The target is a helix-turn-helix transcriptional regulator from Paenibacillus.

Target sequence: MGVIELSEFIKLVGSNIRELRKAKGFTQAELGEKMQISQSYIGEIERGQVNVSLETLEKVTLALELSLFDLFNFKDIDIDENQYEKETLIEVHKQLLSERNLNEIKMFHQIIKNIIKMVDHDI

Starting binder sequence: MSERARRILRKMRFLYRGLREMPDVEPETVEKLLRAFLRNKVAKGEISEEEAEEAMEIFEAALQ

The two are predicted to dock like this:
Amino acid sequence: MGVIELSEFIKLVGSNIRELRKAKGFTQAELGEKMQISQSYIGEIERGQVNVSLETLEKVTLALELSLFDLFNFKDIDIDENQYEKETLIEVHKQLLSERNLNEIKMFHQIIKNIIKMVDHDI
Amino acid sequence: MSERARRILRKMRFLYRGLREMPDVEPETVEKLLRAFLRNKVAKGEISEEEAEEAMEIFEAALQ
């Protein structure tokens, strides 16, 4: 298992690109020509097999004469609200902690471990 | 909070997580894109300005 599994976000963006491309009447080859990339790479983007950059997404929207937000229009997101909120808070914490020095991180690490032990014991 | 505001907030959280994982996206850019996303939805009539403000306030509070 050497391949990192790409996020649901990337897969949904790719699916939206495919639908919007088809709606505009472009083949993968035609879109690739406009973007100066291979048809095969367009296919990989559409299948969510590439961790596409924001710059690349902007080029897709330019080529298809769309807004970036047309790509982010996720119609039927099956979202576990608690899981997404948990993941969002974890990401925010990672950003907050990255601004702290090593001594502060070590202190927070010990405090968090002790709190977790208390929570687990209190169950 | 309205059901439309709840749906938009769920989409904002999903979008936030996805954008933060992209290779060329700065944290400031994520905030700008989320605000632009909300303005786009208001302009299309999918939510009201009040619903967009409520969603943004709730989202920002969760970041504190």

All structures and binding effects described here are computed predictions, and none is an experimental measurement.

## Variant 1

Do F14Y and T29I give stronger predicted binding than the parent, the best design so far?

Prediction: No, binding weakens. In the binder's first helix, F14 lies against target E8, F9, L12, F74, I77 and Y84. Tyrosine loses E8 and Y84, perhaps because its hydroxyl suits this largely nonpolar patch poorly. Binder R17 and R20 also lose their salt bridges. Position 29, in the second helix, only grazes target L54 either way. The starting design remains the parent.

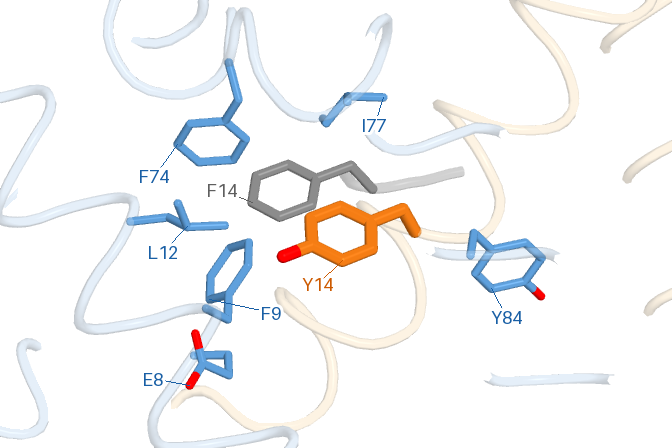
F14Y near target F9, L12, F74 and I77, with the old side chain gray, the new one orange and target residues blue. The close-ups each come from a single predicted structure, whose polar contacts are dashed; the text counts only contacts that most of the models share.

## Variant 2

If M22I and L33S were the only differences from the parent, would predicted binding stay the same?

Prediction: No, it would fall sharply, and the variant cannot be placed reliably on the target. In the parent, loop residue M22 reaches target F9, S53, L54 and L57, while L33 in the second helix also meets L54. Branched isoleucine lacks methionine's reach, and serine offers little nonpolar surface, so either could undermine this cluster.

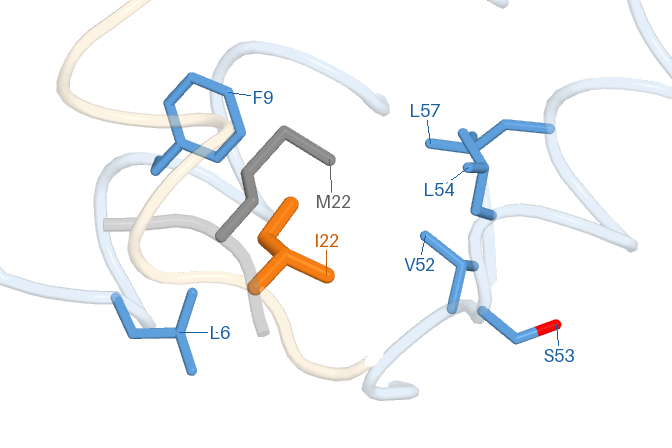
M22I beside target F9, S53, L54 and L57.

## Variant 3

Can you tell me whether R20S and E21Q improve the binder's predicted affinity?

Prediction: No, affinity is about steady. Both sit in the first helix. Serine gives up the salt bridge from binder R20 to target E91, while Q21 brushes target N51, as glutamate did, and also S7. Binder L19 gains contact with target F9. The bridge seems dispensable, although that gain may mask its loss. The parent is retained.

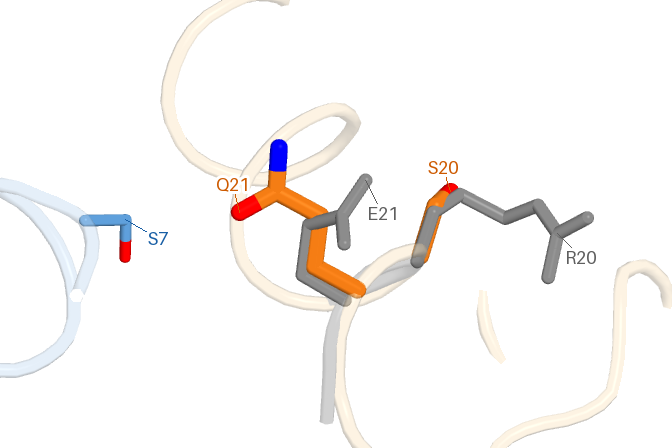
E21Q and R20S with target S7, the old binder laid onto the new pose.

## Variant 4

Do R10T, R17E and G18A, all in the first helix, strengthen predicted binding?

Prediction: No, binding weakens. T10 touches target E81 and Y84 but cannot keep arginine's salt bridge to E81. E17 loses the bridge to target E87 and puts a negative charge on a helix that faces several acidic residues. A18 fits more closely against target F9 than glycine did, and binder R7 and K11 gain bridges to target D76, but these gains apparently do not compensate.

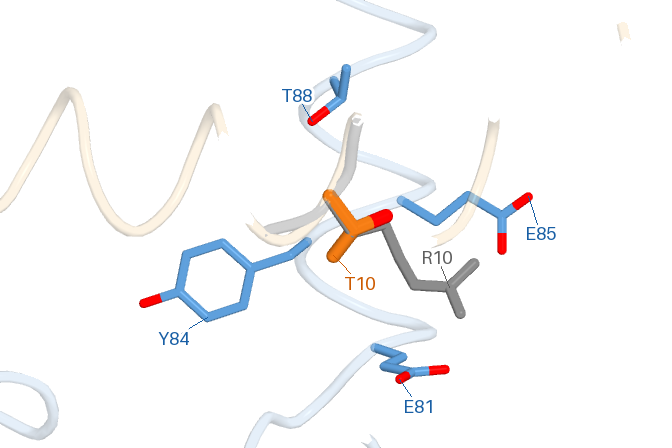
R10T near target E81 and Y84, the old binder laid onto the new pose.

## Variant 5

With R13K, P23V and L33V as the only changes, would predicted binding hold steady?

Prediction: No, it would drop greatly, with no dependable binding arrangement. In the parent, R13 has no persistent target contact, P23 rests on target S53, and L33 meets target L54. Removing proline may loosen the loop, and valine may be too short at position 33. Both variants that shrink L33 fare badly, though neither isolates it.

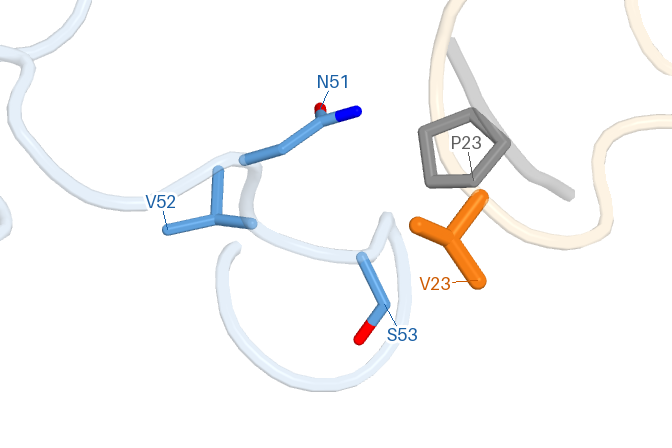
P23V beside target N51, V52 and S53.

## Variant 6

Would you expect K11Q and E21R to improve affinity for the target?

Prediction: Yes, affinity improves. In the first helix, K11 lay against target I77, whereas Q11 only brushes F74 and I77. R21 keeps a light touch on target N51 and adds one on E5, so reversing the charge may suit that acidic neighbor. Binder P23 gains target V52, while binder R20 loses its bridge to E91. These modest changes do not clearly explain the gain. This variant becomes the parent.

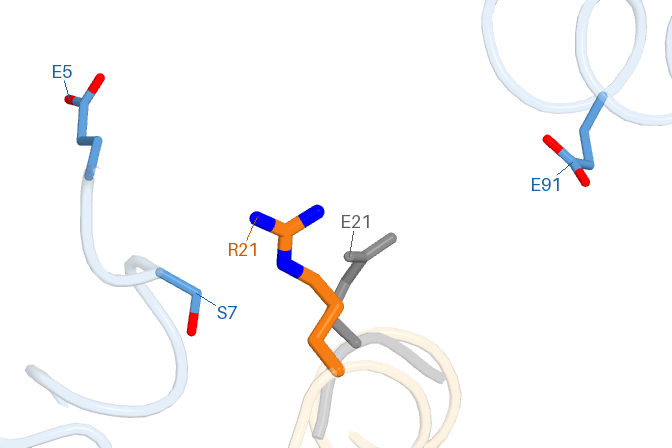
E21R with target E5, S7 and E91.

## Variant 7

Do A36E, N40W and I58V bring stronger predicted binding than the new parent?

Prediction: Yes, binding strengthens. Positions 36 and 40 in the second helix both touch target F69 before and after. Tryptophan's broad ring also covers target D70 and N73, and binder K41 gains a hydrogen bond to N73. Position 58, in the third helix, makes no lasting target contact with either side chain. W40 is the likeliest contributor, but all three substitutions arrive together and all are carried forward.

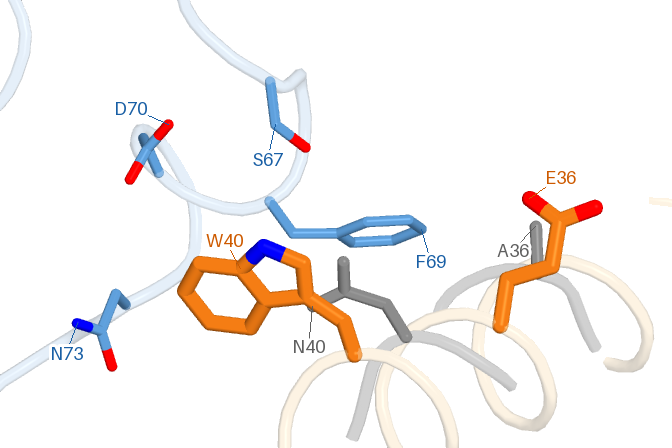
N40W and A36E near target S67, F69, D70 and N73.

## Variant 8

If T29L and F37K alone separated a variant from the parent, would predicted binding be unchanged?

Prediction: No, it would decrease greatly. L29 settles against target L54 and L68, where threonine only grazed L54. In the same helix, K37 still touches target F69 and adds a hydrogen bond to N73, but it replaces an aromatic ring with a charged chain. Binder F14 loses target E8 and F74, and binder L15 loses F72, suggesting a disturbed hydrophobic center.

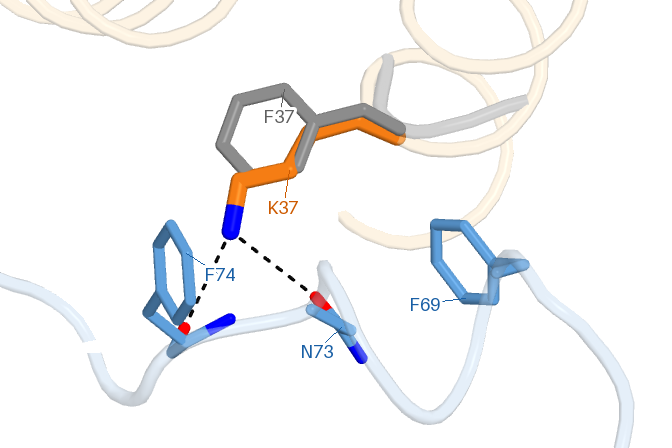
F37K near target F69, N73 and F74, the old binder laid onto the new pose.

## Variant 9

Can you say whether K32R and F37K raise predicted affinity?

Prediction: No, affinity drops sharply. Position 32 in the second helix has no regular target contact as lysine or arginine. K37 stays against target F69, but binder W40 loses target D70 and binder K41 loses its hydrogen bond to N73. Because K32R is conservative, suspicion falls on F37K, whose charge probably suits this nonpolar site poorly.

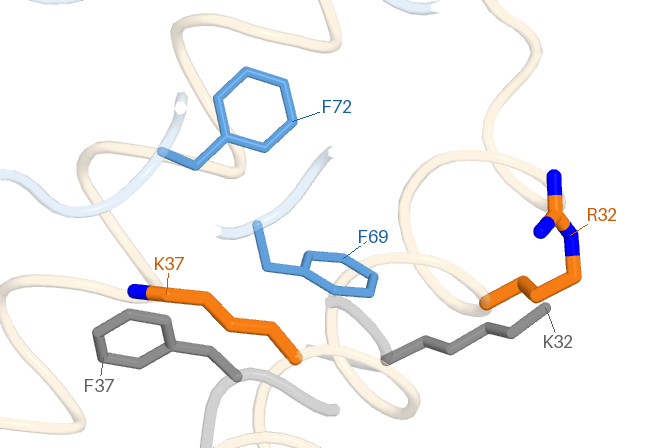
F37K and K32R with target F69 and F72.

## Variant 10

Do V25F, F37M and W40D make predicted binding stronger?

Prediction: No, binding becomes much weaker. In the loop, bulky F25 loses valine's contact with target L54. M37 only skims target F69. D40 keeps F69 but gives up tryptophan's contacts with target D70 and N73, and its charge may be unwelcome near D70. Binder M22 also loses target F9 and S53. With several sites disturbed, no single substitution can be blamed.

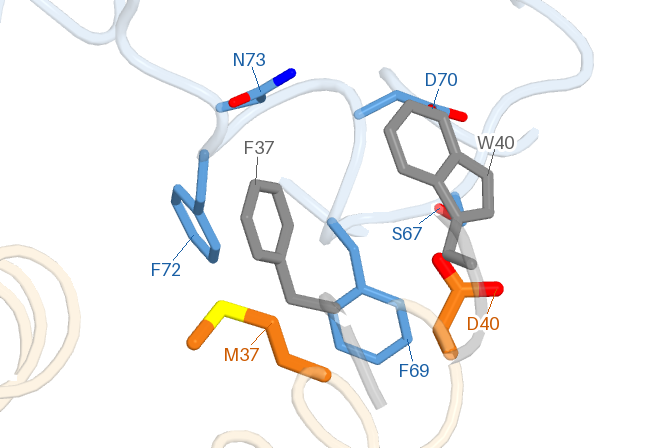
W40D and F37M near target F69, D70 and N73.

## Variant 11

If only V30A and M56R were introduced, would predicted binding remain the same?

Prediction: Yes, it would stay about the same. These positions, in the second and third helices, have no sustained target contact before or after, which probably explains the tolerance. Binder L19 loses target F9 without evident cost. The parent is unchanged.

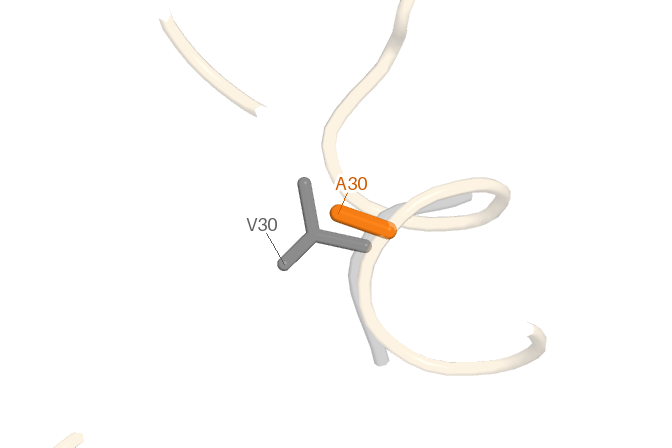
V30A, with no target residue close enough to be drawn.

## Variant 12

Would you expect R13E and F37K to improve affinity?

Prediction: No, affinity falls steeply, and the modelled complex is unreliable. In this parent, R13 forms a salt bridge with target E81 and leans on Y84, so glutamate could turn attraction into repulsion. F37K again removes the ring beside target F69, and the two effects cannot be separated.

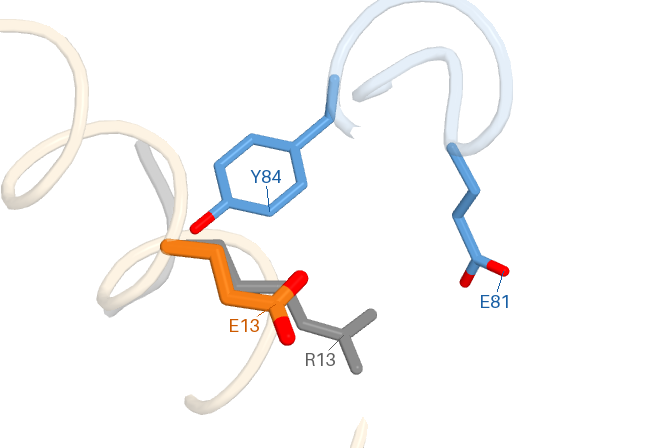
R13E near target E81 and Y84, the variant laid onto the earlier design's pose.

## Variant 13

Do F14M, G18F and F37V yield stronger predicted binding than the parent?

Prediction: No, binding weakens greatly, and no trustworthy placement emerges. The parent's F14 contacts target E8, F9, L12, F74, I77 and I79, and its F37 contacts F69. Both rings are removed. Meanwhile a large ring replaces G18, which lightly touches target F9 and may have little room. Crowding and lost packing are both plausible causes.

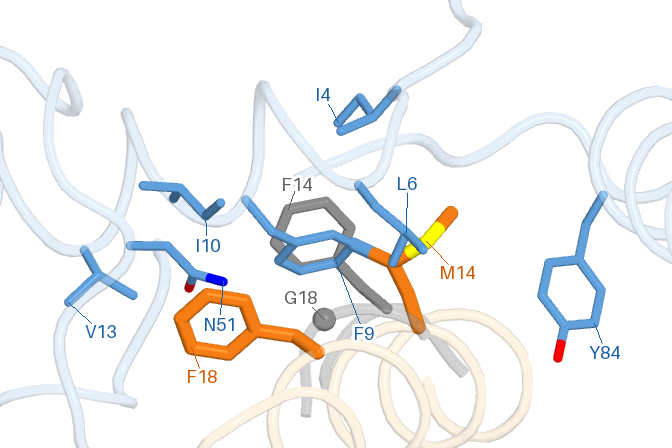
F14M and G18F near target I4, L6, F9 and Y84.

## Variant 14

If F14L and R17S were the only differences, would predicted binding match the parent's?

Prediction: No, it would increase. L14 keeps target L12, F74 and I77, gives up E8, F9 and I79, and gains I4. S17 trades arginine's contact with target Y84 and salt bridge to E87 for a hydrogen bond to the backbone of I4. The smaller side chains may together make room for the target's N-terminal segment.

Binder Q11 also gains a hydrogen bond to target N73, R21 settles against target E5, and R20 regains its bridge to E91, although the binder's loop sheds some contacts. This variant becomes the parent.

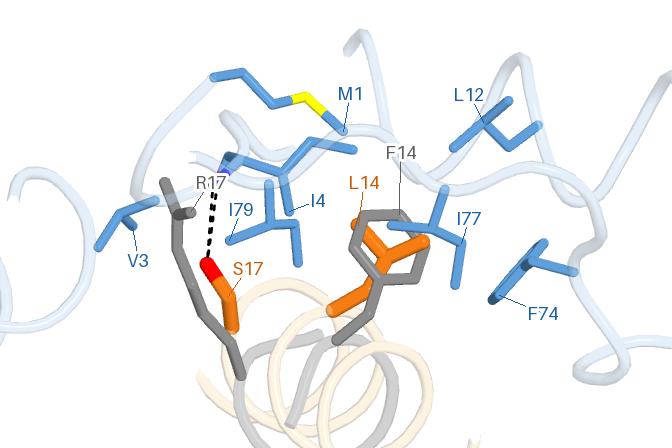
F14L and R17S near target I4, L12, F74 and I77.

## Variant 15

Can you tell me whether S17R, T29L and F37K improve predicted affinity?

Prediction: No, affinity drops sharply. R17 hydrogen-bonds to target Y84 in place of serine's bond to I4. L29 again meets target L54 and L68, while K37 touches F69 and hydrogen-bonds to N73 and the F74 backbone. However, the binder shifts, its Q11 loses hydrogen bonds to those same two residues, and its R13 loses the bridge to target E81. The new contacts appear to displace existing ones.

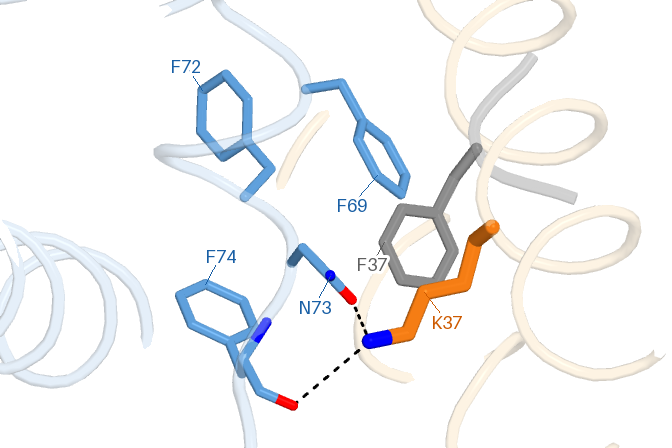
F37K with target F69, F72, N73 and F74.

## Variant 16

Do S17R and F37K bring about stronger predicted binding?

Prediction: No, binding is much weaker. R17 recovers target Y84 and the E87 salt bridge at the expense of the bond to I4. K37 lies against target F69 and F72, while binder Q11 loses its N73 hydrogen bond and I77 contact. Earlier parents accommodate R17, whereas every variant containing K37 fares far worse. That implicates F37K, although it is never tested alone.

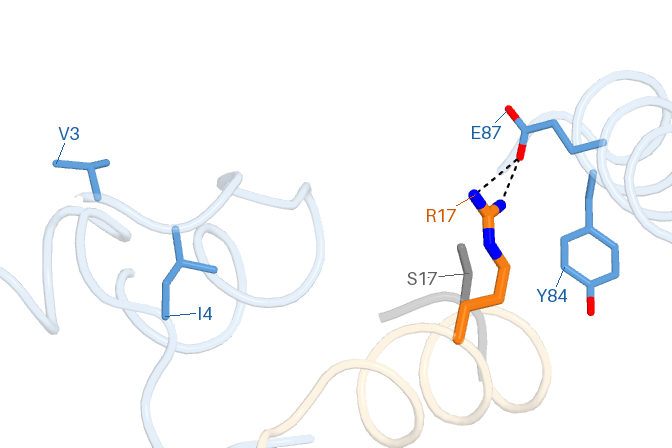
S17R with target V3, I4, Y84 and E87.

## What the predictions favor

The best design is variant 14, carrying K11Q, F14L, R17S, E21R, A36E, N40W and I58V. It is predicted to bind far better than the starting design, with a confidently modelled interface.

Final binder sequence: MSERARRILRQMRLLYSGLRRMPDVEPETVEKLLREFLRWKVAKGEISEEEAEEAMEVFEAALQ

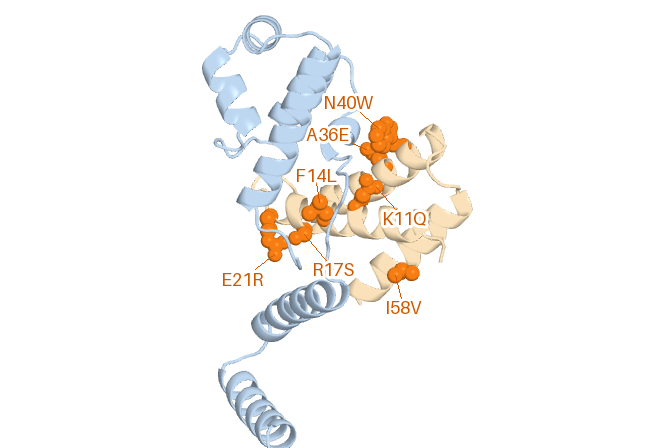
The whole final complex, with the target pale blue, the binder pale orange and side chains that differ from the start shown as orange spheres.

The predictions favor a hydrophobic center. Binder L14 meets target I4, L12, F74 and I77, while binder L15 and L19 cover F9 and F72. Flexible M22, compact V25 and L33 supply nonpolar surface around target L54. Beside target F69, the favored residues are phenylalanine at binder position 37 and a broad tryptophan at 40.

Around this center, the favored design has polar partners: binder Q11 and K41 for target N73, a small S17 for the I4 backbone, and arginines at 13, 20 and 21 for target E81 and E91. Individual salt bridges appear exchangeable, and binder positions 30 and 56 tolerate the substitutions tried.

Since substitutions always come in groups, the cautions are inferences. The predictions argue most consistently against replacing binder F37, especially with lysine. They also discourage shrinking L33, disturbing the loop at 22, 23 and 25, placing tyrosine at 14 or a bulky ring at 18, and putting acidic side chains at 13, 17 or 40, near the target's own negative charges.